# Questions on a nanobody against a MobB-domain protein

The target is a molybdopterin-guanine dinucleotide biosynthesis protein B (MobB) domain-containing protein from Aminobacterium. The binder is a nanobody, a single antibody domain that reaches its target mainly through three loops, CDR1 to CDR3. Both chains are numbered sequentially from their first residue.

Target sequence: MAFVFSVAGLKNSGKTSLCTALIPHLKKEGLKILYIKHTHERIIPSSNTDTGKMLELKVPTVFWGEEGVRIESAKILSLSDFQYKMSYDFDLFLLEGGKELPCPKVWLGSPETCPTFVHGVVAYYNANPQGEDDKGEKDVFFKPGEELLLAKRIAYLCRQSQRGGVSLWVDGQAVPLNAFVSDFLAGGIKGMLSALKKIEHLDKDIDIHISIEKRE

Starting binder sequence: QVQLVESGGGLVQAGGSLRLSCAASGSNFTILVAGWYRQAPGKERELVAAIDEGGNTNYADSVKGRFTISRDNAKNTVYLQMNSLKPEDTAVYYCNFLLLEYVGGRPSWGRYWGKGTPVTVSS

Modelled complex:
Amino acid sequence: MAFVFSVAGLKNSGKTSLCTALIPHLKKEGLKILYIKHTHERIIPSSNTDTGKMLELKVPTVFWGEEGVRIESAKILSLSDFQYKMSYDFDLFLLEGGKELPCPKVWLGSPETCPTFVHGVVAYYNANPQGEDDKGEKDVFFKPGEELLLAKRIAYLCRQSQRGGVSLWVDGQAVPLNAFVSDFLAGGIKGMLSALKKIEHLDKDIDIHISIEKRE
Amino acid sequence: QVQLVESGGGLVQAGGSLRLSCAASGSNFTILVAGWYRQAPGKERELVAAIDEGGNTNYADSVKGRFTISRDNAKNTVYLQMNSLKPEDTAVYYCNFLLLEYVGGRPSWGRYWGKGTPVTVSS
């Protein structure tokens, strides 16, 4: 399961600039990163473009060029949907915005500027503190230029989130598991797989998909 | 308890060189980032240079090409080679280590500061 970390703050607080500064450091940690910009703005192209016409027909669209690809969809996805669909290819979802979403985040600004509905703040960036403070708050405040240090914090949290466990999805819906059920499933599945002669690399992440035959 | 000891500061003529060093005492820690900050009179403390456990470096624009940070992991020591010094480099220089400390086998984060070493660059 990819670790989600948000760079959150008020409009024009410098969220994009911080993401841009963090990404090179996070890549050097060996993390495969997906950048997600969460916006309330309109993102669907005009219907008088080729891809806009296809999206109006409710067809996911790919613009495939020599320099790269652009993938477009008008389908609304939740954070859980991103995790289900894309976690295989990535270690970290670096989310710009999404201050209302339930994930760990850095707040751009002082704690006093952080709205009460924002949860999961584990760090502050470019705060207006009462000077440099090492009275037990030193691990959570980062100044411009300290992006390497913040990236180390994010990578650490990402690695801690990947210390083991089971993610279960049924019909695209996440099923919450407590620690006992997670351990029971992991142990049982790994035990069964270890008995098979052709199965190797059980020290790696294991993905299992069970397709139930659909009937009308 | 981890303690940081800085050395190498002093008075130098503009265009001269100094080498700062900072050693971490103690055991059962990993140095994730070692860095140097400076604080001139009436100014905020600013990051000058940092180096991580993999040798990746980061420099303030004002010192790029003149200062070089390096580390000796066997000695838990970081060095700042300061060349082509300018009067604007006059400040108290502080080392700062971001550590993972292993207490009871579990890692815990900590940032540690040296006491500071004055550097004066005369014109």
């Amino acid at each position: 399961m990819a670790f989600v970390f948000s760079v959150a703050g008020l409009k024009n607080s410098g969220k994009t600039s911080l993401c841009t500064a963090l990404i090179p450091h996070l890549k050097k940690e060996g993390l495969k990163i997906l950048y997600i910009k969460h916006t309330h703005e309109r993102i669907i192209p005009s219907s008088n473009t080729d891809t806009g016409k296809m999206l109006e027909l409710k067809v996911p669209t790919v613009f495939w060029g020599e320099e790269g690809v652009r993938i477009e969809s008008a389908k609304i996805l939740s954070l859980s949907d991103f995790q289900y669909k894309m976690s295989y290819d990535f270690d970290l979802f670096l989310l710009e915005g999404g201050k209302e979403l339930p994930c760990p985040k850095v707040w751009l600004g002082s704690p006093e500027t952080c709205p009460t509905f924002v949860h999961g703040v584990v760090a502050y960036y470019n705060a207006n503190p009462q000077g440099e403070d090492d009275k037990g708050e030193k691990d959570v405040f980062f100044k411009p230029g300290e992006e390497l240090l913040l990236a180390k914090r994010i990578a650490y949290l990402c690695r801690q989130s990947q210390r083991g466990g089971v993610s279960l999805w049924v019909d695209g819906q996440a099923v919450p598991l407590n620690a006992f059920v997670s351990d029971f499933l992991a142990g049982g599945i790994k035990g069964m797989l270890s008995a098979l002669k052709k199965i190797e690399h059980l020290d790696k992440d294991i993905d299992i998909h069970i397709s139930i035959e659909k009937r009308e | 308890q981890v303690q940081l000891v800085e050395s190498g500061g002093g008075l130098v003529q503009a265009g001269g060189s100094l080498r700062l060093s900072c050693a971490a005492s103690g055991s059962n820690f990993t140095i994730l980032v070692a860095g140097w900050y400076r604080q001139a009179p009436g100014k905020e403390r600013e990051l000058v240079a940092a180096i991580d456990e993999g040798g990746n470096t980061n420099y303030a624009d004002s010192v790029k090409g003149r200062f070089t940070i390096s580390r000796d992991n066997a000695k838990n020591t970081v060095y700042l080679q300061m060349n082509s010094l300018k009067p604007e480099d006059t400040a108290v220089y502080y080392c700062n280590f971001l550590l993972l400390e292993y207490v009871g086998g579990r890692p815990s984060w900590g940032r540690y500061w040296g006491k500071g070493t004055p550097v004066t660059v005369s014109s």

The site centres on a target helix carrying Leu148, Leu149, Lys152, Arg153 and Tyr156, which mixes greasy, basic and aromatic surface. Beside it lie a loop with Gly145 and Glu146, and another helix offering Lys28 and Glu29. Structures and outcomes alike are computed, so each effect on binding is a prediction from a model, not a measurement. The parent is always the best design so far, beginning with the starting one.

## 1. L100G/R111M

Problem: In the binder's CDR3, Leu100 packs against target Tyr156, and Arg111 forms a salt bridge with target Glu146. Suppose someone swapped in L100G/R111M. Would that be an upgrade for binding?

Solution: No, a large predicted downgrade, and the parent stays. The model gives no reliable pose, so new contacts can't be read. Glycine has no side chain to pack and methionine has no charge to offer Glu146, which probably hurts, though the pair can't be separated here.

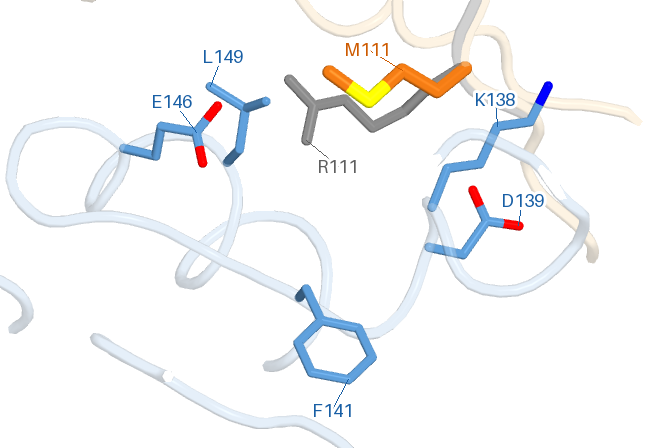
Close-up of R111M laid onto the earlier design's pose, near target Lys138, Asp139, Phe141, Glu146 and Leu149; the old side chain is gray, the new one orange and the target's residues blue. Throughout, dashed lines are the polar contacts of just the one model drawn; the text follows the consensus of the predictions, so the two can differ.

## 2. R111H

Problem: This design changes only Arg111, the CDR3 partner of target Glu146. Assess whether the R111H variant is likely to gain or lose affinity for the target.

Solution: Likely to lose affinity, by a wide predicted margin; the parent is kept. Again no trustworthy pose emerges. Histidine is smaller than arginine and often uncharged, so it is probably a weaker partner for an acid. Here the mutation stands alone, so the loss belongs to it.

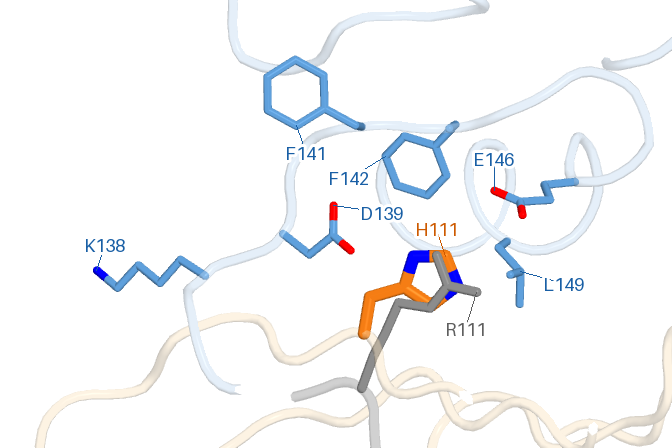
Close-up of R111H, with target Lys138, Asp139, Phe141, Phe142, Glu146 and Leu149.

## 3. S108L

Problem: Ser108 sits in CDR3 but has no steady contact with the target. If you tried S108L in the binder, what outcome for binding would you anticipate?

Solution: Essentially no change is predicted, and the parent remains. Leu108 finds no steady target contact either. A larger, greasier side chain probably adds little where it has nothing to touch.

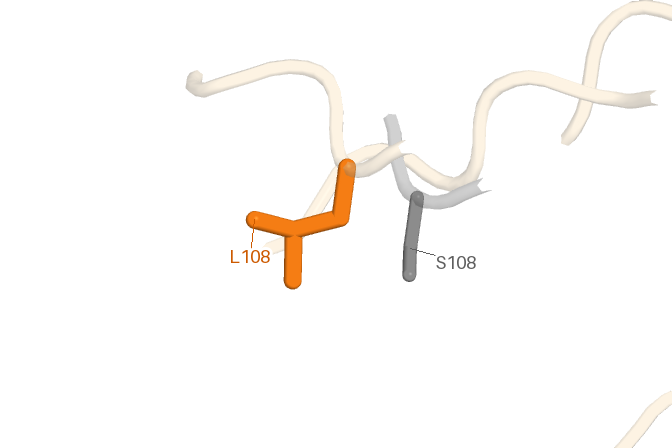
Close-up of S108L; no target residue is close enough to be drawn.

## 4. N56D/L98I

Problem: Asn56 in CDR2 packs on target Lys28, while Leu98 in CDR3 packs on target Leu149. Quick sanity check on N56D/L98I: gain, loss, or wash?

Solution: A wash, by prediction, so the parent is unchanged. Asp56 now forms a salt bridge with Lys28, as opposite charges should, and Ile98 still packs on Leu149. Binder Glu44 also pairs with target Lys143. The contacts don't explain why these extra charge pairs bring no gain.

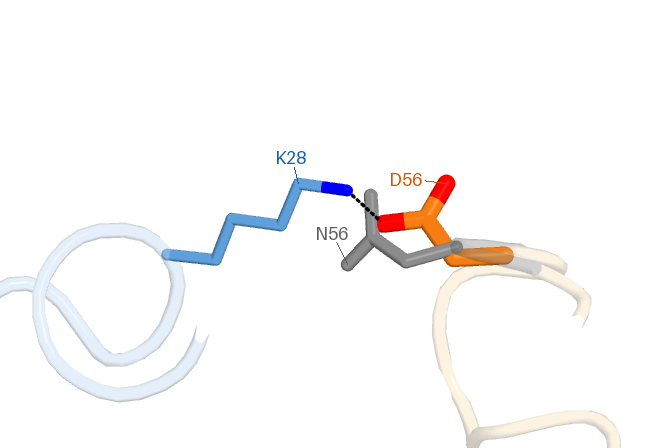
Close-up of N56D, with target Lys28.

## 5. E53P/P107A

Problem: Glu53 in CDR2 makes a salt bridge with target Lys152, though it also lies near the like-charged target Glu29. Pro107 in CDR3 only grazes target Tyr156. Does the E53P/P107A design bind the target better or worse than the parent?

Solution: Worse; predicted binding drops, and the parent stands. Pro53 has no steady target contact, and Ala107 touches Tyr156 as lightly as before. The pose shifts, and binder Asp52 no longer packs on target Leu148. Losing the charge that paired with Lys152 is a likely contributor.

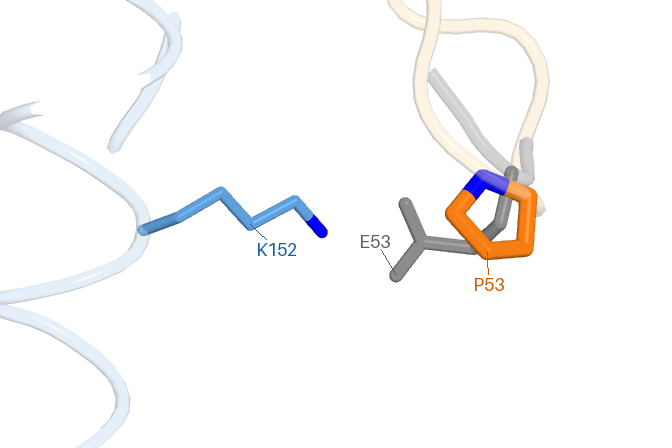
Close-up of E53P, with target Lys152.

## 6. E53F/W109K

Problem: Glu53 pairs with target Lys152. Trp109, in CDR3, lies across target Lys152, Arg153 and Tyr156. Explain what E53F/W109K does to the binding of the binder.

Solution: It is predicted to impair binding severely, and the parent is retained. The modelled pose is too uncertain to show what Phe53 and Lys109 touch. One plausible reason is charge: an acid disappears and a lysine arrives, both facing basic target residues.

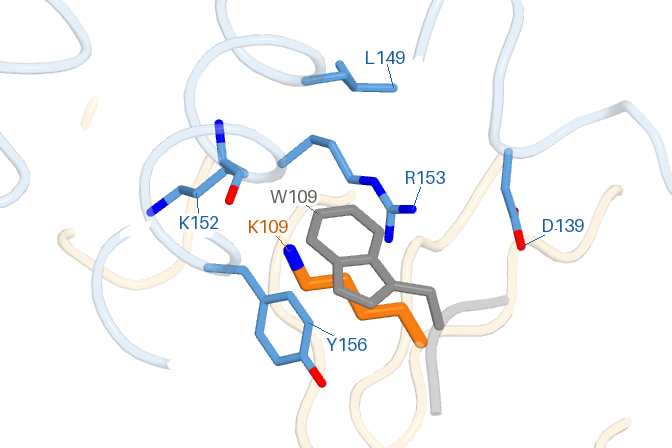
Close-up of W109K laid onto the earlier design's pose, with target Asp139, Leu149, Lys152, Arg153 and Tyr156.

## 7. N96H/W109L

Problem: Asn96 in CDR3 just brushes target Leu149, and Trp109 packs on target Lys152, Arg153 and Tyr156. Suppose someone swapped in N96H/W109L. Would that be an upgrade for binding?

Solution: Yes, a predicted upgrade, and both mutations carry forward in the new parent. His96 packs properly on Leu149. Leu109 keeps Arg153 and Tyr156 but gives up Lys152. Elsewhere, binder Glu44 pairs with target Lys143 and the backbone of Pro107 hydrogen-bonds to Tyr156, while Asp52 stops packing on Leu148. The fuller histidine contact may help, but the credit can't be divided.

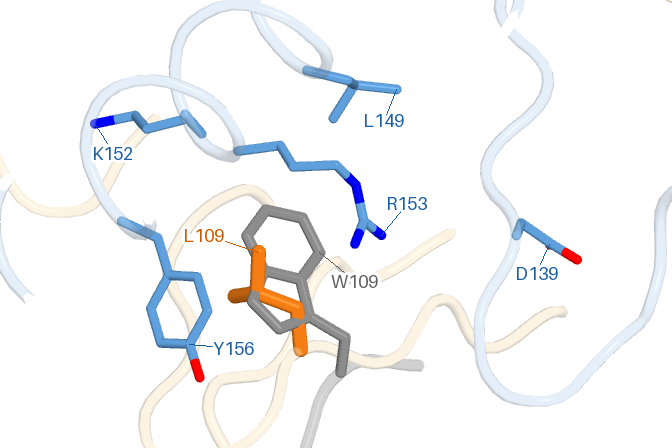
Close-up of W109L, with target Asp139, Leu149, Lys152, Arg153 and Tyr156.

## 8. D52N/P107L

Problem: Asp52 in CDR2 packs on target Lys152 and forms a salt bridge with it, despite lying near target Glu29. The backbone of Pro107 hydrogen-bonds to target Tyr156. Assess whether the D52N/P107L variant is likely to gain or lose affinity for the target.

Solution: Likely to lose a great deal of affinity, on this prediction; the parent holds. No dependable pose is found. Asparagine is neutral and can't form a salt bridge with Lys152, a probable part of the loss, but Leu107 may share the blame.

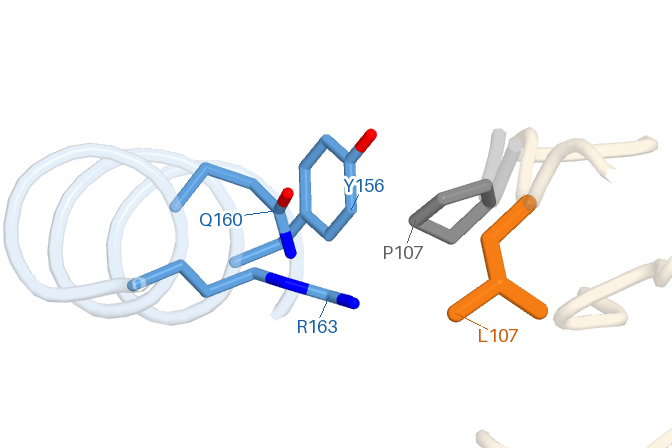
Close-up of P107L laid onto the earlier design's pose, with target Tyr156, Gln160 and Arg163.

## 9. L32F/L109P

Problem: Leu32 in CDR1 makes only slight contact with target Lys152, while Leu109 packs on target Arg153 and Tyr156. If you tried L32F/L109P in the binder, what outcome for binding would you anticipate?

Solution: A steep predicted decline, leaving the parent in place. The model can't place the complex with confidence, so its contacts offer no explanation. Proline is rigid and may disturb the CDR3 loop, but Phe32 can't be cleared.

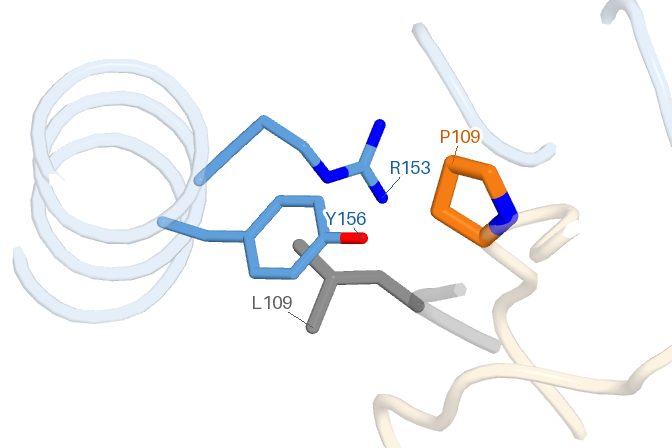
Close-up of L109P, with target Arg153 and Tyr156.

## 10. L32D/H96F

Problem: Leu32 lightly touches target Lys152, and His96 packs on target Leu149. Quick sanity check on L32D/H96F: gain, loss, or wash?

Solution: A loss, by prediction, and the parent stays. Asp32 does gain a salt bridge with Lys152, and Phe96 still packs on Leu149. Binder Arg111 also pairs with target Asp139. But Val33 loses Leu148, Leu98 loses Leu149, and the Pro107 backbone bond to Tyr156 goes. Asp32 also sits near the like-charged Glu29, so the new charge probably comes at a cost.

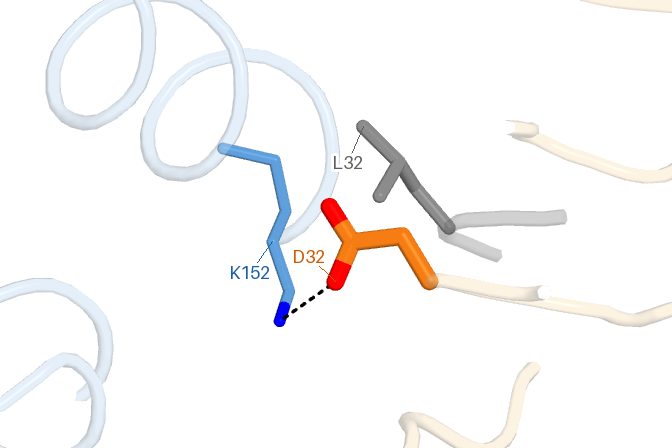
Close-up of L32D, with target Lys152.

## 11. L98I/G110H

Problem: Leu98 now packs on target Leu149 and Lys152, while Gly110, also in CDR3, has no steady target contact. Does the L98I/G110H design bind the target better or worse than the parent?

Solution: Much worse, the prediction says, so the parent is kept. No pose can be relied on. L98I was neutral beside N56D in an earlier background, so the bulkier His110 is a suspect, though not a proven one.

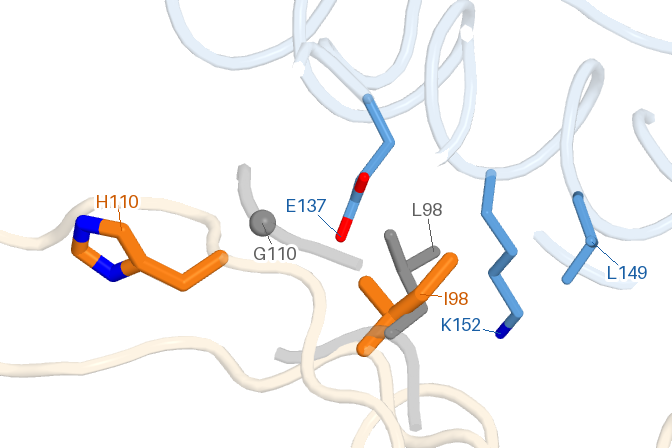
Close-up of L98I and G110H, with target Glu137, Leu149 and Lys152.

## 12. E53D/L98Y

Problem: Glu53 holds its salt bridge with target Lys152 near target Glu29, and Leu98 packs on target Leu149 and Lys152. Explain what E53D/L98Y does to the binding of the binder.

Solution: It is predicted to enhance binding, and both mutations join the parent. Asp53 keeps the salt bridge. Tyr98 keeps both of leucine's contacts and adds target Phe142. Asp52 packs on Leu148 again, and Pro107 packs on Tyr156. The larger aromatic side chain probably helps by reaching Phe142, but the two mutations were not tested apart.

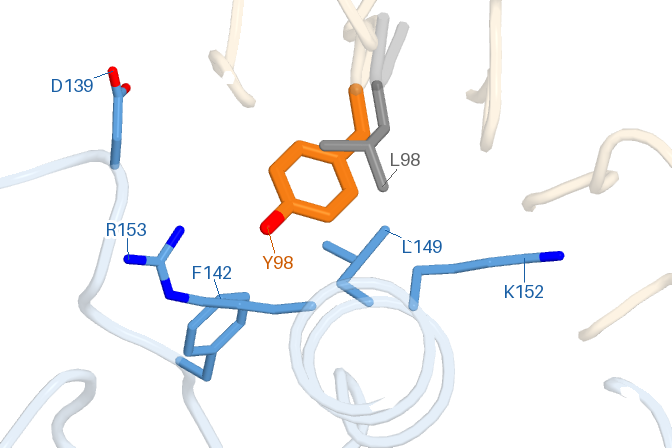
Close-up of L98Y, with target Asp139, Phe142, Leu149, Lys152 and Arg153.

## 13. L32I/Y98V

Problem: Leu32 now packs on target Lys152, and Tyr98 covers target Phe142, Leu149 and Lys152. Suppose someone swapped in L32I/Y98V. Would that be an upgrade for binding?

Solution: No, a large predicted downgrade; the parent is untouched. The new pose is not reliable enough to read. Valine is much smaller than tyrosine and has no aromatic ring, so it probably covers less of this patch, though Ile32 may contribute.

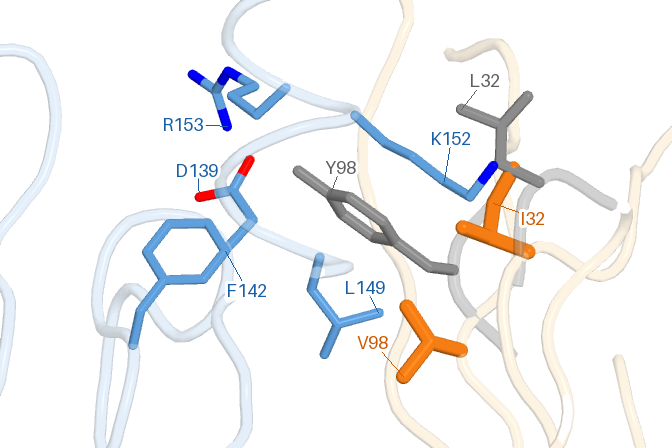
Close-up of Y98V and L32I, with target Asp139, Phe142, Leu149, Lys152 and Arg153.

## 14. L100I

Problem: Leu100 packs on target Tyr156, and this design changes nothing else. Assess whether the L100I variant is likely to gain or lose affinity for the target.

Solution: Likely to gain affinity, by prediction, and L100I enters the parent. Ile100 packs on the same Tyr156. The listed contacts don't explain the gain; the two side chains are equally greasy and differ only in shape.

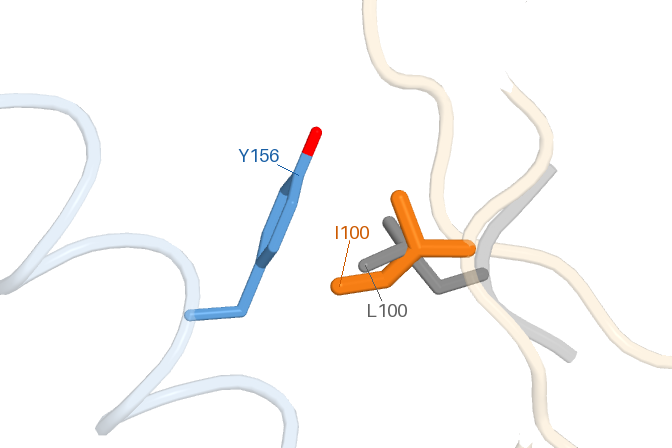
Close-up of L100I, with target Tyr156.

## 15. D53W/P107V

Problem: Asp53 makes a salt bridge with target Lys152, and the backbone of Pro107 hydrogen-bonds to target Tyr156. If you tried D53W/P107V in the binder, what outcome for binding would you anticipate?

Solution: A decline is predicted, and the parent remains. Trp53 has no steady target contact, and Asp52 no longer packs on Leu148. Val107 keeps the backbone bond and also packs on Tyr156. The lost charge pair at 53 is the likelier cause, as far as a paired test can show.

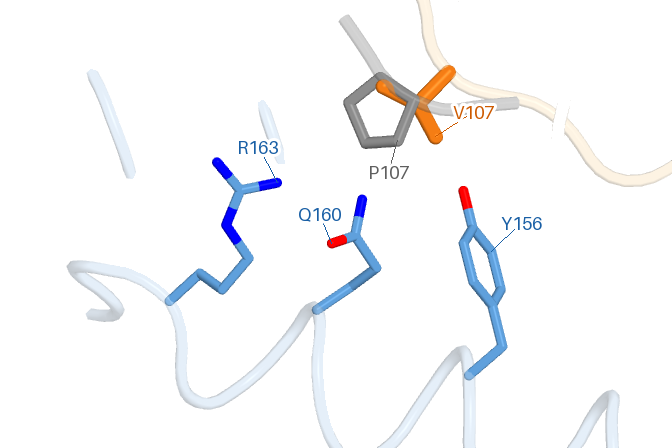
Close-up of P107V, with target Tyr156, Gln160 and Arg163.

## 16. Y98L/V103T

Problem: Tyr98 packs on target Phe142, Leu149 and Lys152, while Val103 in CDR3 has no steady target contact. Quick sanity check on Y98L/V103T: gain, loss, or wash?

Solution: A loss, according to the prediction, so the parent stands. Leu98 keeps Leu149 and Lys152 but not Phe142, and Thr103 still touches nothing steadily. Leu32 also stops packing on Lys152, and the Arg45 backbone loses its hydrogen bond to target Lys143. Leucine's smaller, non-aromatic side chain probably accounts for the missing Phe142 contact.

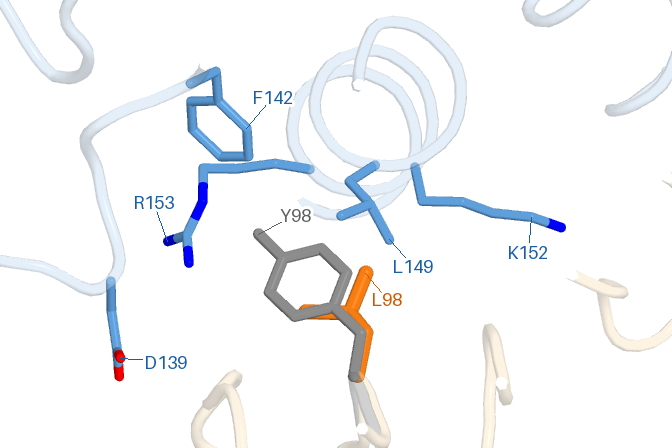
Close-up of Y98L, with target Asp139, Phe142, Leu149, Lys152 and Arg153.

## The best design

The overall best is the L100I design, which also carries N96H, W109L, E53D and L98Y. It is predicted to bind far better than the starting nanobody.

Final binder sequence: QVQLVESGGGLVQAGGSLRLSCAASGSNFTILVAGWYRQAPGKERELVAAIDDGGNTNYADSVKGRFTISRDNAKNTVYLQMNSLKPEDTAVYYCHFYLIEYVGGRPSLGRYWGKGTPVTVSS

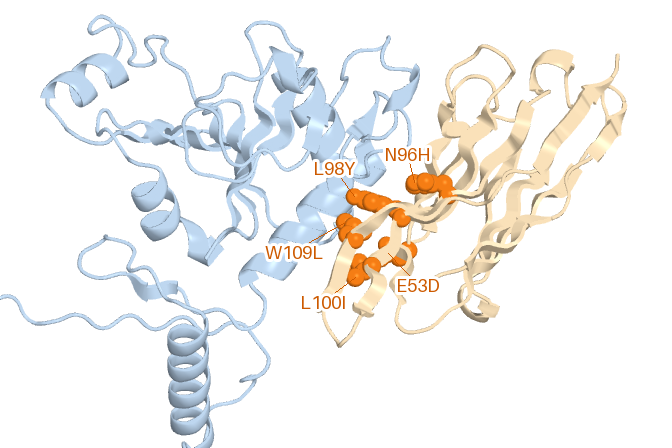
The whole final complex, with the target pale blue, the binder pale orange and the side chains that differ from the start shown as orange spheres.

## What does this target want from a binder?

The predictions favor acids in CDR2 facing target Lys152. Position 53 works as Glu or Asp, while designs with Pro, Phe or Trp there all fare worse, each alongside another mutation. Asp52 looks worth keeping too, though its one replacement was also paired.

Arg111 has the clearest case: histidine alone costs a great deal. In the final model it forms a salt bridge with target Glu146, hydrogen-bonds to the backbone of Phe141 and packs on Asp139.

The rest of CDR3 needs well-matched bulk. Position 98 favors tyrosine, which spans Phe142, Leu149 and Lys152; returning to smaller aliphatic side chains goes badly in both paired tests. Position 100 favors isoleucine against Tyr156, and that gain is isolated. Histidine at 96 and leucine at 109 arrive together, so their shares are unknown, but designs with lysine or proline at 109 do poorly.

Leu32 is best left alone: Phe, Asp and Ile all appear in losing pairs, even though Asp gains a salt bridge. A new charge pair is no guarantee of a gain, as N56D also suggests. Avoid giving up the acids facing Lys152 or the arginine facing Glu146, and expect little from position 108, which points at nothing on the target.